A nanobody against an ACB domain, mutation by mutation

The target is a eukaryotic ACB domain-containing protein, from a family of small helical folds known for holding acyl-CoA esters. The site combines helical surface with neighbouring loops, and offers a mix of greasy, polar and charged side chains.

Target sequence: MSLAENFEAAAAEVKTFTTKPTNEDLLALYGLYKQAKEGDNTTGKPWAVQVEASAKWNAWDSNKGITKEAAMEKYIALVADLKKKYM

The binder is a 118-residue nanobody, with three recognition loops (CDR1, CDR2 and CDR3) on a supporting framework.

Starting sequence: EVQLVESGGGLVQPGGSLRLSCTASGMILGIYAMGWYRQAPGNQRELAATINYQGSTDYADSVKGRFTISRDKNTVYLQMNSLKPEDTAVYYCHLAQGFLGERPTEYWGQGTQVTVSS

Computed backbone of the complex, before any changes:
């Protein structure tokens, strides 16, 4: 299967986790997913008081500079690790 | 239930300094931000400074360069330097907390008076 197909399969697999991941793990998944789909974050930083928006923005922004393909590879690896914790 | 306890307010001359503190008694859960709002008589309450669990900070333009927010565990501090009469207000500690995908829960302190006058 292609890298893109493996990436989408990993994303689908996250939906089948039997326990709810921590916020930290969810943000790590979110940041890599956004980098893989959209590339570098070019959006403005939300104010810190907007708790969820700020956390998501930082998770995405922390991946700035890696390619979409590298983000897909990192995402797939992260899902493989998280399966040990949540399946 | 979380309760917020403020301290450090008082009367100070223009140009002076005060340090406010706010301690959250109870468990802070999930992702969060803490900070300070202020309200002068006849005005709407406004956000002065905020810091989140990752250490990111934001300030109202009116206090930038004069106020510094910091955090140590469940206590947040507001260092207020170069105080002006316009900074006179009741300062309220604020906490917003929650989990991803959920509406945050907000908590407010009772307020502490800061008066800047000759």

Residues are numbered sequentially along each chain, rather than by an antibody scheme. Every structure and binding effect described here is computed, not measured.

At the start, the binder's CDR2 lies along the target's Lys45 to Val49 loop and the helix after it, while CDR3 reaches target Lys20, Asn23, Leu26, Leu27 and Glu52. Each variant is made from, and compared with, the best design so far, called the parent sequence. Mutations are always in the binder.

1. Problem: Ala33 in CDR1 grazes target Ala48, Val49 and Val51. Asp58 in CDR2 rests against target Trp47 and hydrogen bonds to the backbone of target Ala48. If we mutate Ala33 to Pro and Asp58 to Asn, does predicted binding suffer? Solution: Yes, severely, and the parent sequence stays. The variant has no reliable placement on the target. Proline may strain the backbone, or the neutral amide may be a weaker partner for Ala48, but the two effects cannot be separated.

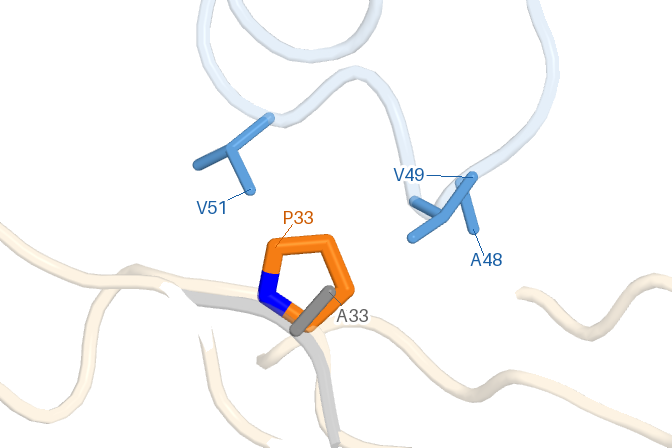
Ala33 to Pro, overlaid on the parent's pose near target Ala48, Val49 and Val51, with the old side chain gray, the new one orange and target residues blue. Here and below, any dashes link polar atoms that lie close in one sampled model; a bond that most other predictions lack is treated as absent in the text.

2. Problem: Tyr53 in CDR2 sits against target Ala55. Is the nanobody a worse predicted binder after Tyr53 to Phe? Solution: Yes, it is predicted to bind worse, so Tyr stays. Phe lacks only the hydroxyl and still meets Ala55, so the contacts do not explain the loss.

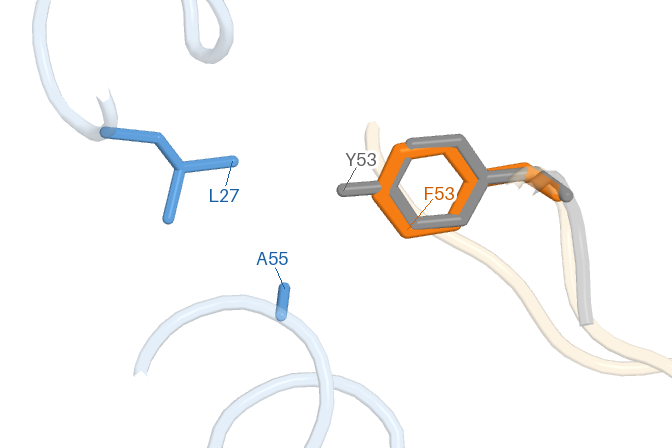
Tyr53 to Phe, with target Leu27 and Ala55.

3. Problem: Tyr32 in CDR1 only brushes target Val51. Is Tyr32 to Gly harmful or helpful to the modelled complex? Solution: Harmful, and the mutation is dropped. The binding position becomes uncertain. With so little direct contact to lose, a plausible reason is that the ring supports CDR1, which flexible glycine cannot do.

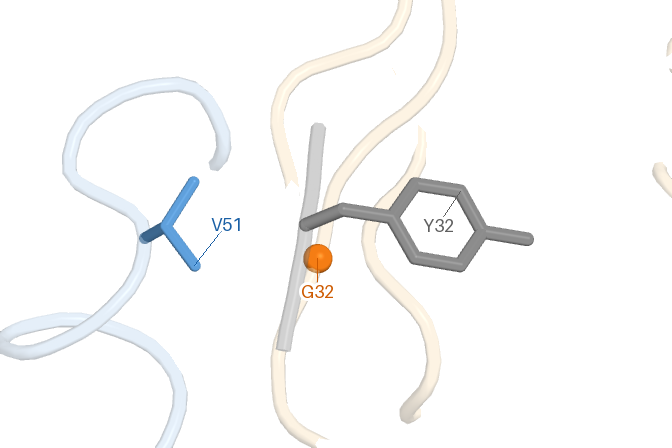
Tyr32 to Gly, with target Val51.

4. Problem: Gln54 in CDR2 hydrogen bonds to target Asn58, and Phe99 in CDR3 skims target Asn23. Would predicted binding suffer with Gln54 to Leu and Phe99 to Trp? Solution: No, it actually improves, and this becomes the parent sequence. Leu54 trades the hydrogen bond for packing against Asn58, while Trp99 settles onto Asn23. Nearby, binder Asn52 switches its hydrogen bond from target Ser54 to the Ala48 backbone, and binder Ile31 and Leu47 lose touch with target Asn23 and Val49 respectively. The larger ring may cover Asn23 better, though neither mutation is tested alone.

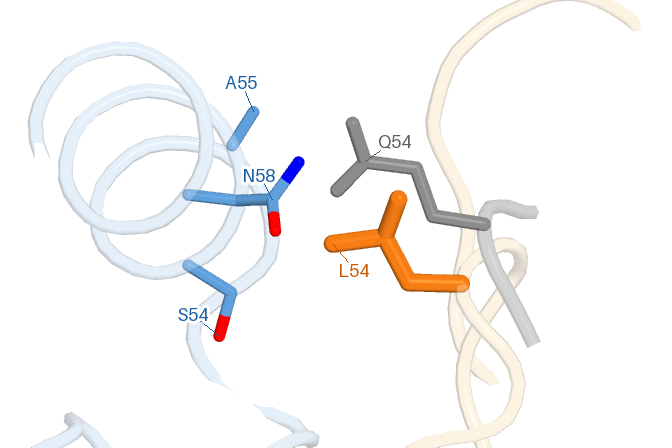
Gln54 to Leu, with target Ser54, Ala55 and Asn58.

5. Problem: Ile31 in CDR1 now lies against target Val51 and Ala55. Asn52 in CDR2 nestles beside target Ala48 and hydrogen bonds to its backbone. Do Ile31 to Val and Asn52 to Tyr make a worse predicted binder? Solution: Yes, far worse, and both are discarded. No dependable pose emerges. Tyrosine may be too bulky for a spot where a small amide meets the target's backbone, and the shorter valine may also give up contact.

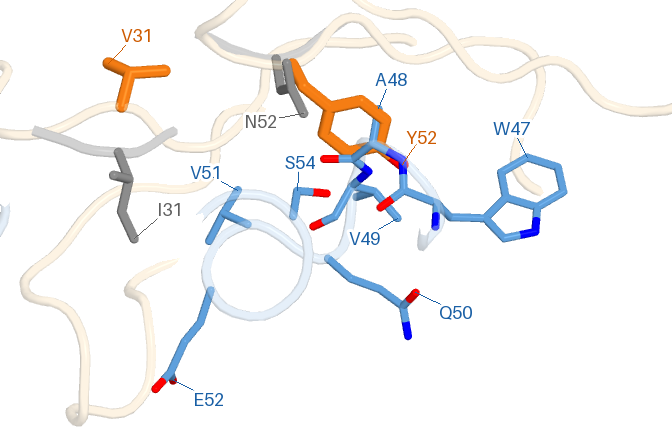
Asn52 to Tyr and Ile31 to Val, overlaid on the parent's pose beside target Trp47 through Glu52 and Ser54.

6. Problem: In CDR2, Thr50 touches target Val49, Ser56 hydrogen bonds to target Lys45, and Asp58 holds target Trp47 and Ala48. The backbone of Gly101 in CDR3 hydrogen bonds to target Glu52. Are Thr50 to Val, Ser56 to Leu, Asp58 to Gly and Gly101 to Arg together harmful or helpful in the prediction? Solution: Very harmful, so the parent sequence is unchanged. The complex cannot be modelled with confidence. Stripping polar groups from CDR2 probably costs its hydrogen bonds to the target loop, but no single mutation can be blamed.

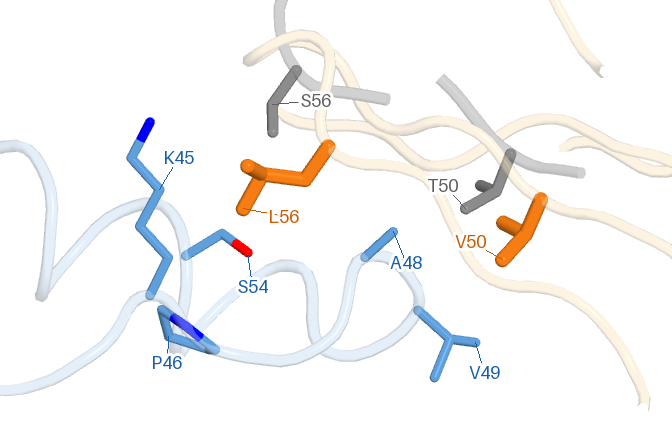
Ser56 to Leu and Thr50 to Val, with target Lys45, Pro46, Ala48, Val49 and Ser54.

7. Problem: Ser56 in CDR2 offers its hydroxyl to target Lys45. If we mutate Ser56 to Asp, does predicted binding suffer? Solution: No, it improves, and Asp56 is carried forward. The new side chain lies against Lys45 and forms a salt bridge with it. Binder Ile31 and the backbone of binder Gly98 also pick up target Asn23. The likely reason for the gain is that a carboxylate adds charge attraction where serine offers only a neutral hydrogen bond.

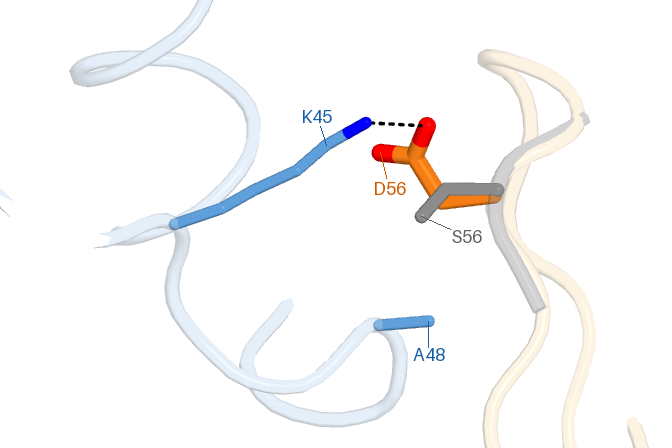
Ser56 to Asp, with target Lys45 and Ala48.

8. Problem: Asp58 in CDR2 still leans on target Trp47 and hydrogen bonds to the target's Ala48 backbone. Is the nanobody a worse predicted binder after Asp58 to Ile? Solution: Yes, much worse, and Asp stays. The variant finds no convincing pose. A greasy side chain might seem a good neighbour for tryptophan, but isoleucine cannot accept a hydrogen bond, which suggests that the link to the backbone matters more.

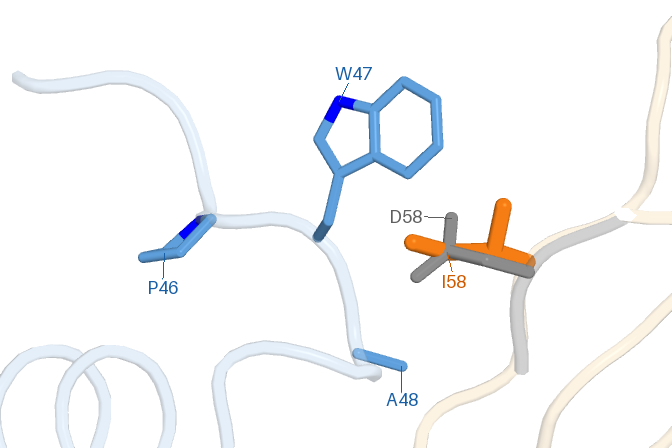
Asp58 to Ile, with target Pro46, Trp47 and Ala48.

9. Problem: Leu54 in CDR2 rests on target Asn58. Leu100 in CDR3 sits among target Asn23, Leu26, Leu27 and Glu52, with its backbone hydrogen bonded to Asn23. Are Leu54 to Gln and Leu100 to Ile harmful or helpful to the modelled complex? Solution: Helpful, and both enter the parent sequence. Gln54 restores the hydrogen bond to Asn58, and Ile100 keeps the same partners as leucine. Binder Asp56 now also bonds to target Asn58, binder Asn52 swings back from target Ala48 to Ser54, and binder Tyr53 eases off target Ala55. Either the richer polar network or isoleucine's shape could be responsible.

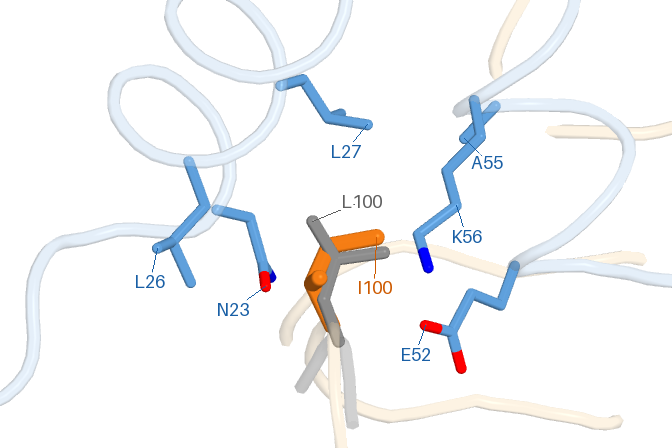
Leu100 to Ile, with target Asn23, Leu26, Leu27, Glu52, Ala55 and Lys56.

10. Problem: Tyr59 in CDR2 has only glancing contact with target Trp47. Would predicted binding suffer with Tyr59 to Phe? Solution: No, it holds steady, and the parent sequence keeps Tyr. Phe is just as peripheral, so the hydroxyl appears to matter little here.

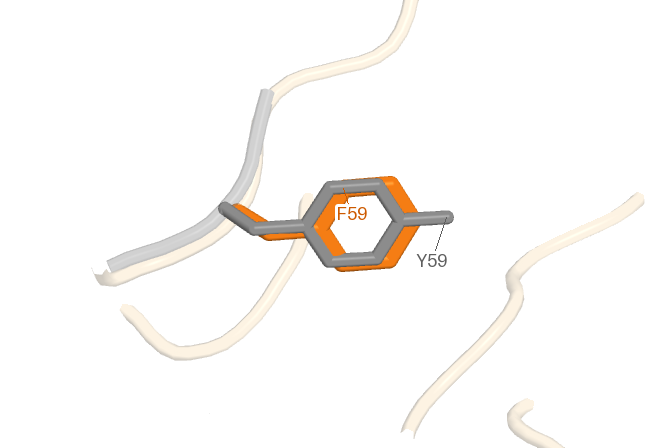
Tyr59 to Phe, with no target residue near enough to draw.

11. Problem: Ala33 in CDR1 now meets target Val49, and Thr50 in CDR2 meets target Ala48 and Val49. In CDR3, Trp99 covers target Asn23, and Ile100 sits against target Asn23, Leu26, Leu27 and Glu52. Do Ala33 to Met, Thr50 to Val, Trp99 to Ser and Ile100 to Asn make a worse predicted binder? Solution: Yes, by a wide margin, and none is kept. The nanobody's placement is no longer trustworthy. Small polar residues probably forfeit CDR3's hydrophobic packing, and methionine may crowd Val49, though the individual costs are unknown.

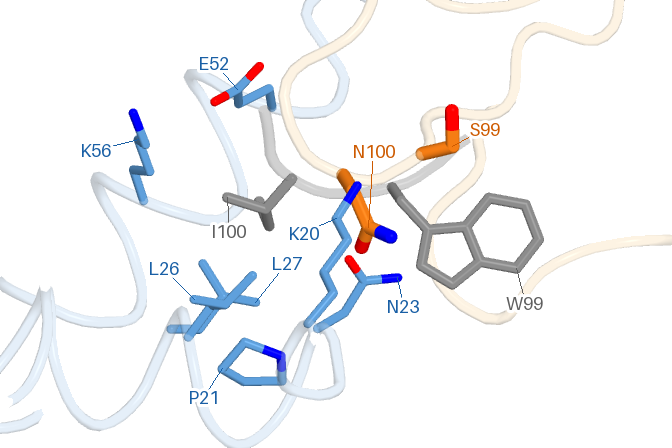
Ile100 to Asn and Trp99 to Ser, overlaid on the parent's pose near target Lys20, Asn23, Leu26, Leu27 and Glu52.

12. Problem: In the current parent sequence, Tyr53 in CDR2 only lightly contacts target Leu27 and Ala55. Is Tyr53 to Phe harmful or helpful to this modelled complex? Solution: Neither; it is roughly neutral and is not adopted. Phe53 lies against target Val51 and Ala55, and binder Ile31 gains target Glu52, without a clear benefit. The same mutation is unfavourable in variant 2, so its effect seems to depend on the surrounding residues.

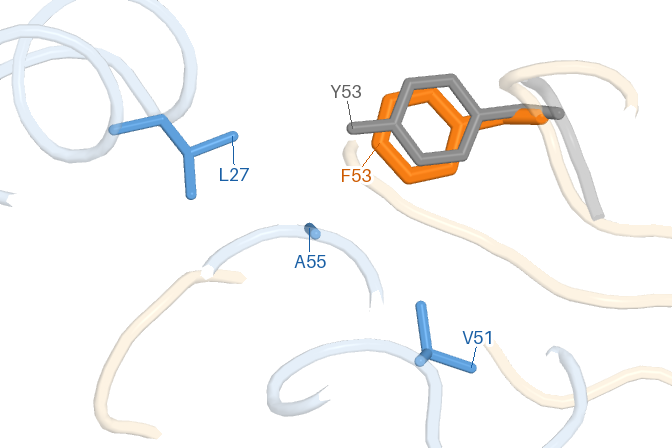
Tyr53 to Phe, with target Leu27, Val51 and Ala55.

13. Problem: Gly101 in CDR3 hydrogen bonds through its backbone to target Glu52. If we mutate Gly101 to Tyr, does predicted binding suffer? Solution: No, it stays about level, and the parent sequence stands. The backbone bond survives, and the ring reaches target Leu26 and Lys56. Binder Tyr53 regains target Ala55, but binder Ile100 loses Glu52. There appears to be room for a ring, with gains and losses perhaps cancelling.

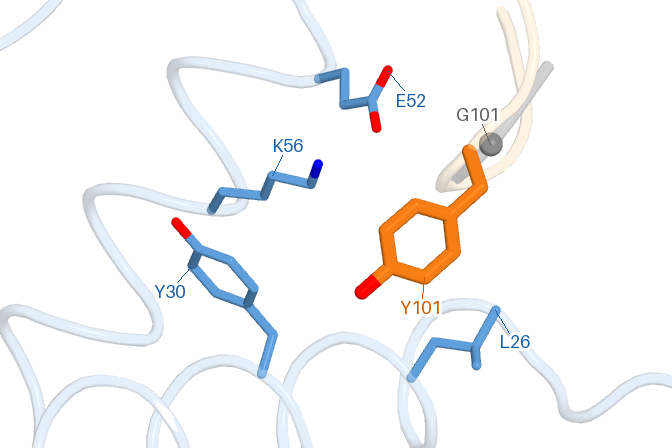
Gly101 to Tyr, with target Leu26, Tyr30, Glu52 and Lys56.

14. Problem: Tyr32 in CDR1 and Tyr59 in CDR2 graze target Val51 and Trp47 respectively. Thr50 in CDR2 touches target Ala48 and Val49, and Glu102 in CDR3 forms a salt bridge with target Lys20. Is the nanobody a worse predicted binder after Tyr32 to Gly, Thr50 to Asn, Tyr59 to Ser and Glu102 to Gln? Solution: Yes, far worse, and all are dropped. No credible pose is found. Gly32 is already unfavourable alone in variant 3, and losing the charge that pairs with Lys20 may add to the damage.

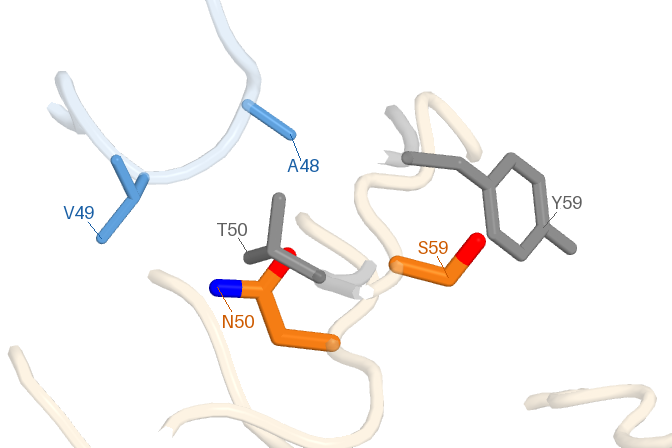
Thr50 to Asn and Tyr59 to Ser, with target Ala48 and Val49.

15. Problem: In CDR2, Tyr53 brushes target Leu27 and Ala55, and Tyr59 brushes target Trp47. In CDR3, Gly101 bonds to target Glu52, while Pro104 has no consistent partner. Are Tyr53 to Phe, Tyr59 to Phe, Gly101 to Tyr and Pro104 to Leu together harmful or helpful in the prediction? Solution: Helpful, and this becomes the parent sequence. Phe53 meets target Val51 and Ala55, Phe59 stays peripheral, Tyr101 adds target Leu26 and Lys56, and Leu104 reaches Val51. Binder Ile31, Asn52 and Gln54 also gain contact with target Glu52, Ala48 and Ala55 respectively. The first three mutations are each neutral alone on the same parent, which points to Leu104 or to a combined effect, perhaps a better hydrophobic cover for Val51.

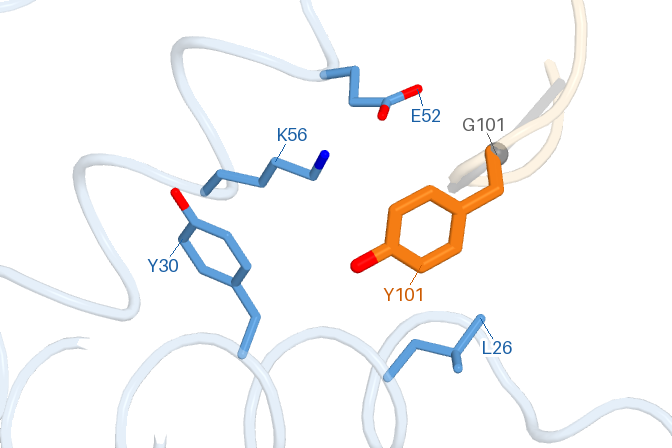
Gly101 to Tyr, with target Leu26, Tyr30, Glu52 and Lys56.

16. Problem: Ile31 in CDR1 is tucked against target Asn23, Val51 and Glu52. Would predicted binding suffer with Ile31 to Arg? Solution: Yes, badly, so Ile stays. The variant has no well-supported pose. Although Glu52 offers an opposite charge, a long, charged arginine probably fits poorly where a compact hydrophobic residue meets Val51.

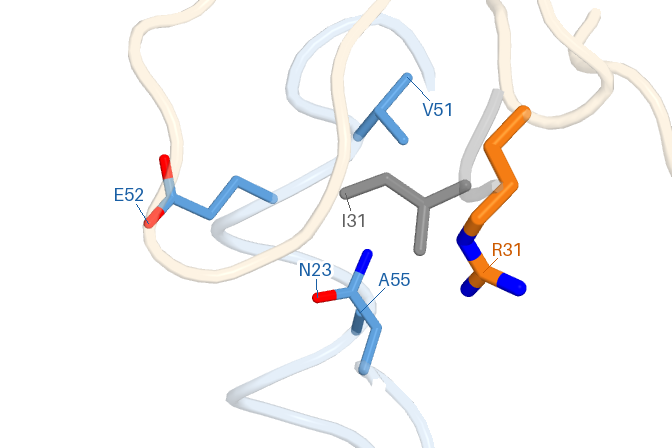
Ile31 to Arg, with target Asn23, Val51, Glu52 and Ala55.

The best design is variant 15, which is predicted to bind far better than the start and has a confidently modelled interface. It carries Tyr53 to Phe, Ser56 to Asp, Tyr59 to Phe, Phe99 to Trp, Leu100 to Ile, Gly101 to Tyr and Pro104 to Leu.

Final sequence: EVQLVESGGGLVQPGGSLRLSCTASGMILGIYAMGWYRQAPGNQRELAATINFQGDTDFADSVKGRFTISRDKNTVYLQMNSLKPEDTAVYYCHLAQGWIYERLTEYWGQGTQVTVSS

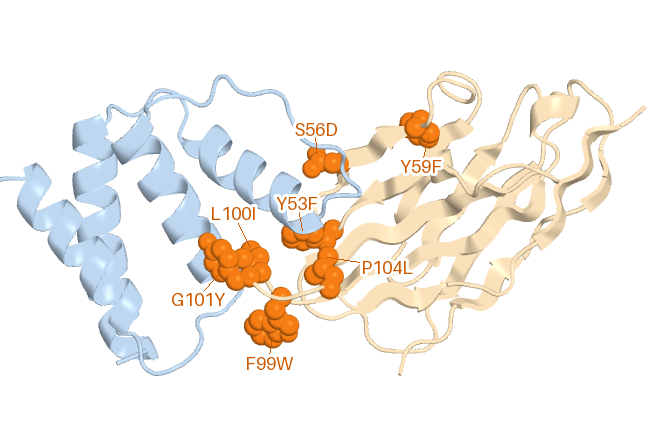
The final complex, with the target pale blue, the binder pale orange and the side chains that differ from the start as orange spheres.

So what does this target want from a binder? The predictions favour hydrophobic side chains over its helices. Binder Ile31, Phe53 and Leu104 gather around target Val51, Trp99 covers target Lys20 and Asn23, and Ile100 meets target Leu26 and Leu27. The backbone at binder positions 100 and 101 hydrogen bonds to target Asn23 and Glu52, and position 101 tolerates a ring.

Elsewhere, the predictions favour well-placed polar groups. The clearest cases are binder Asp56, pairing with target Lys45, and binder Asp58, bonding to the target's Ala48 backbone. The best model also keeps binder Asn52 for target Ala48 and Ser54, Gln54 for target Asn58 and Glu102 for target Lys20, with binder Leu47 and Thr50 against the loop around target Val49.

The predictions argue against Arg at binder position 31, Gly at 32 and Ile at 58. Bulk at 33 or 52, replacing Thr50, and small polar residues at 99 and 100 also look risky, although those appear only in combination with other mutations.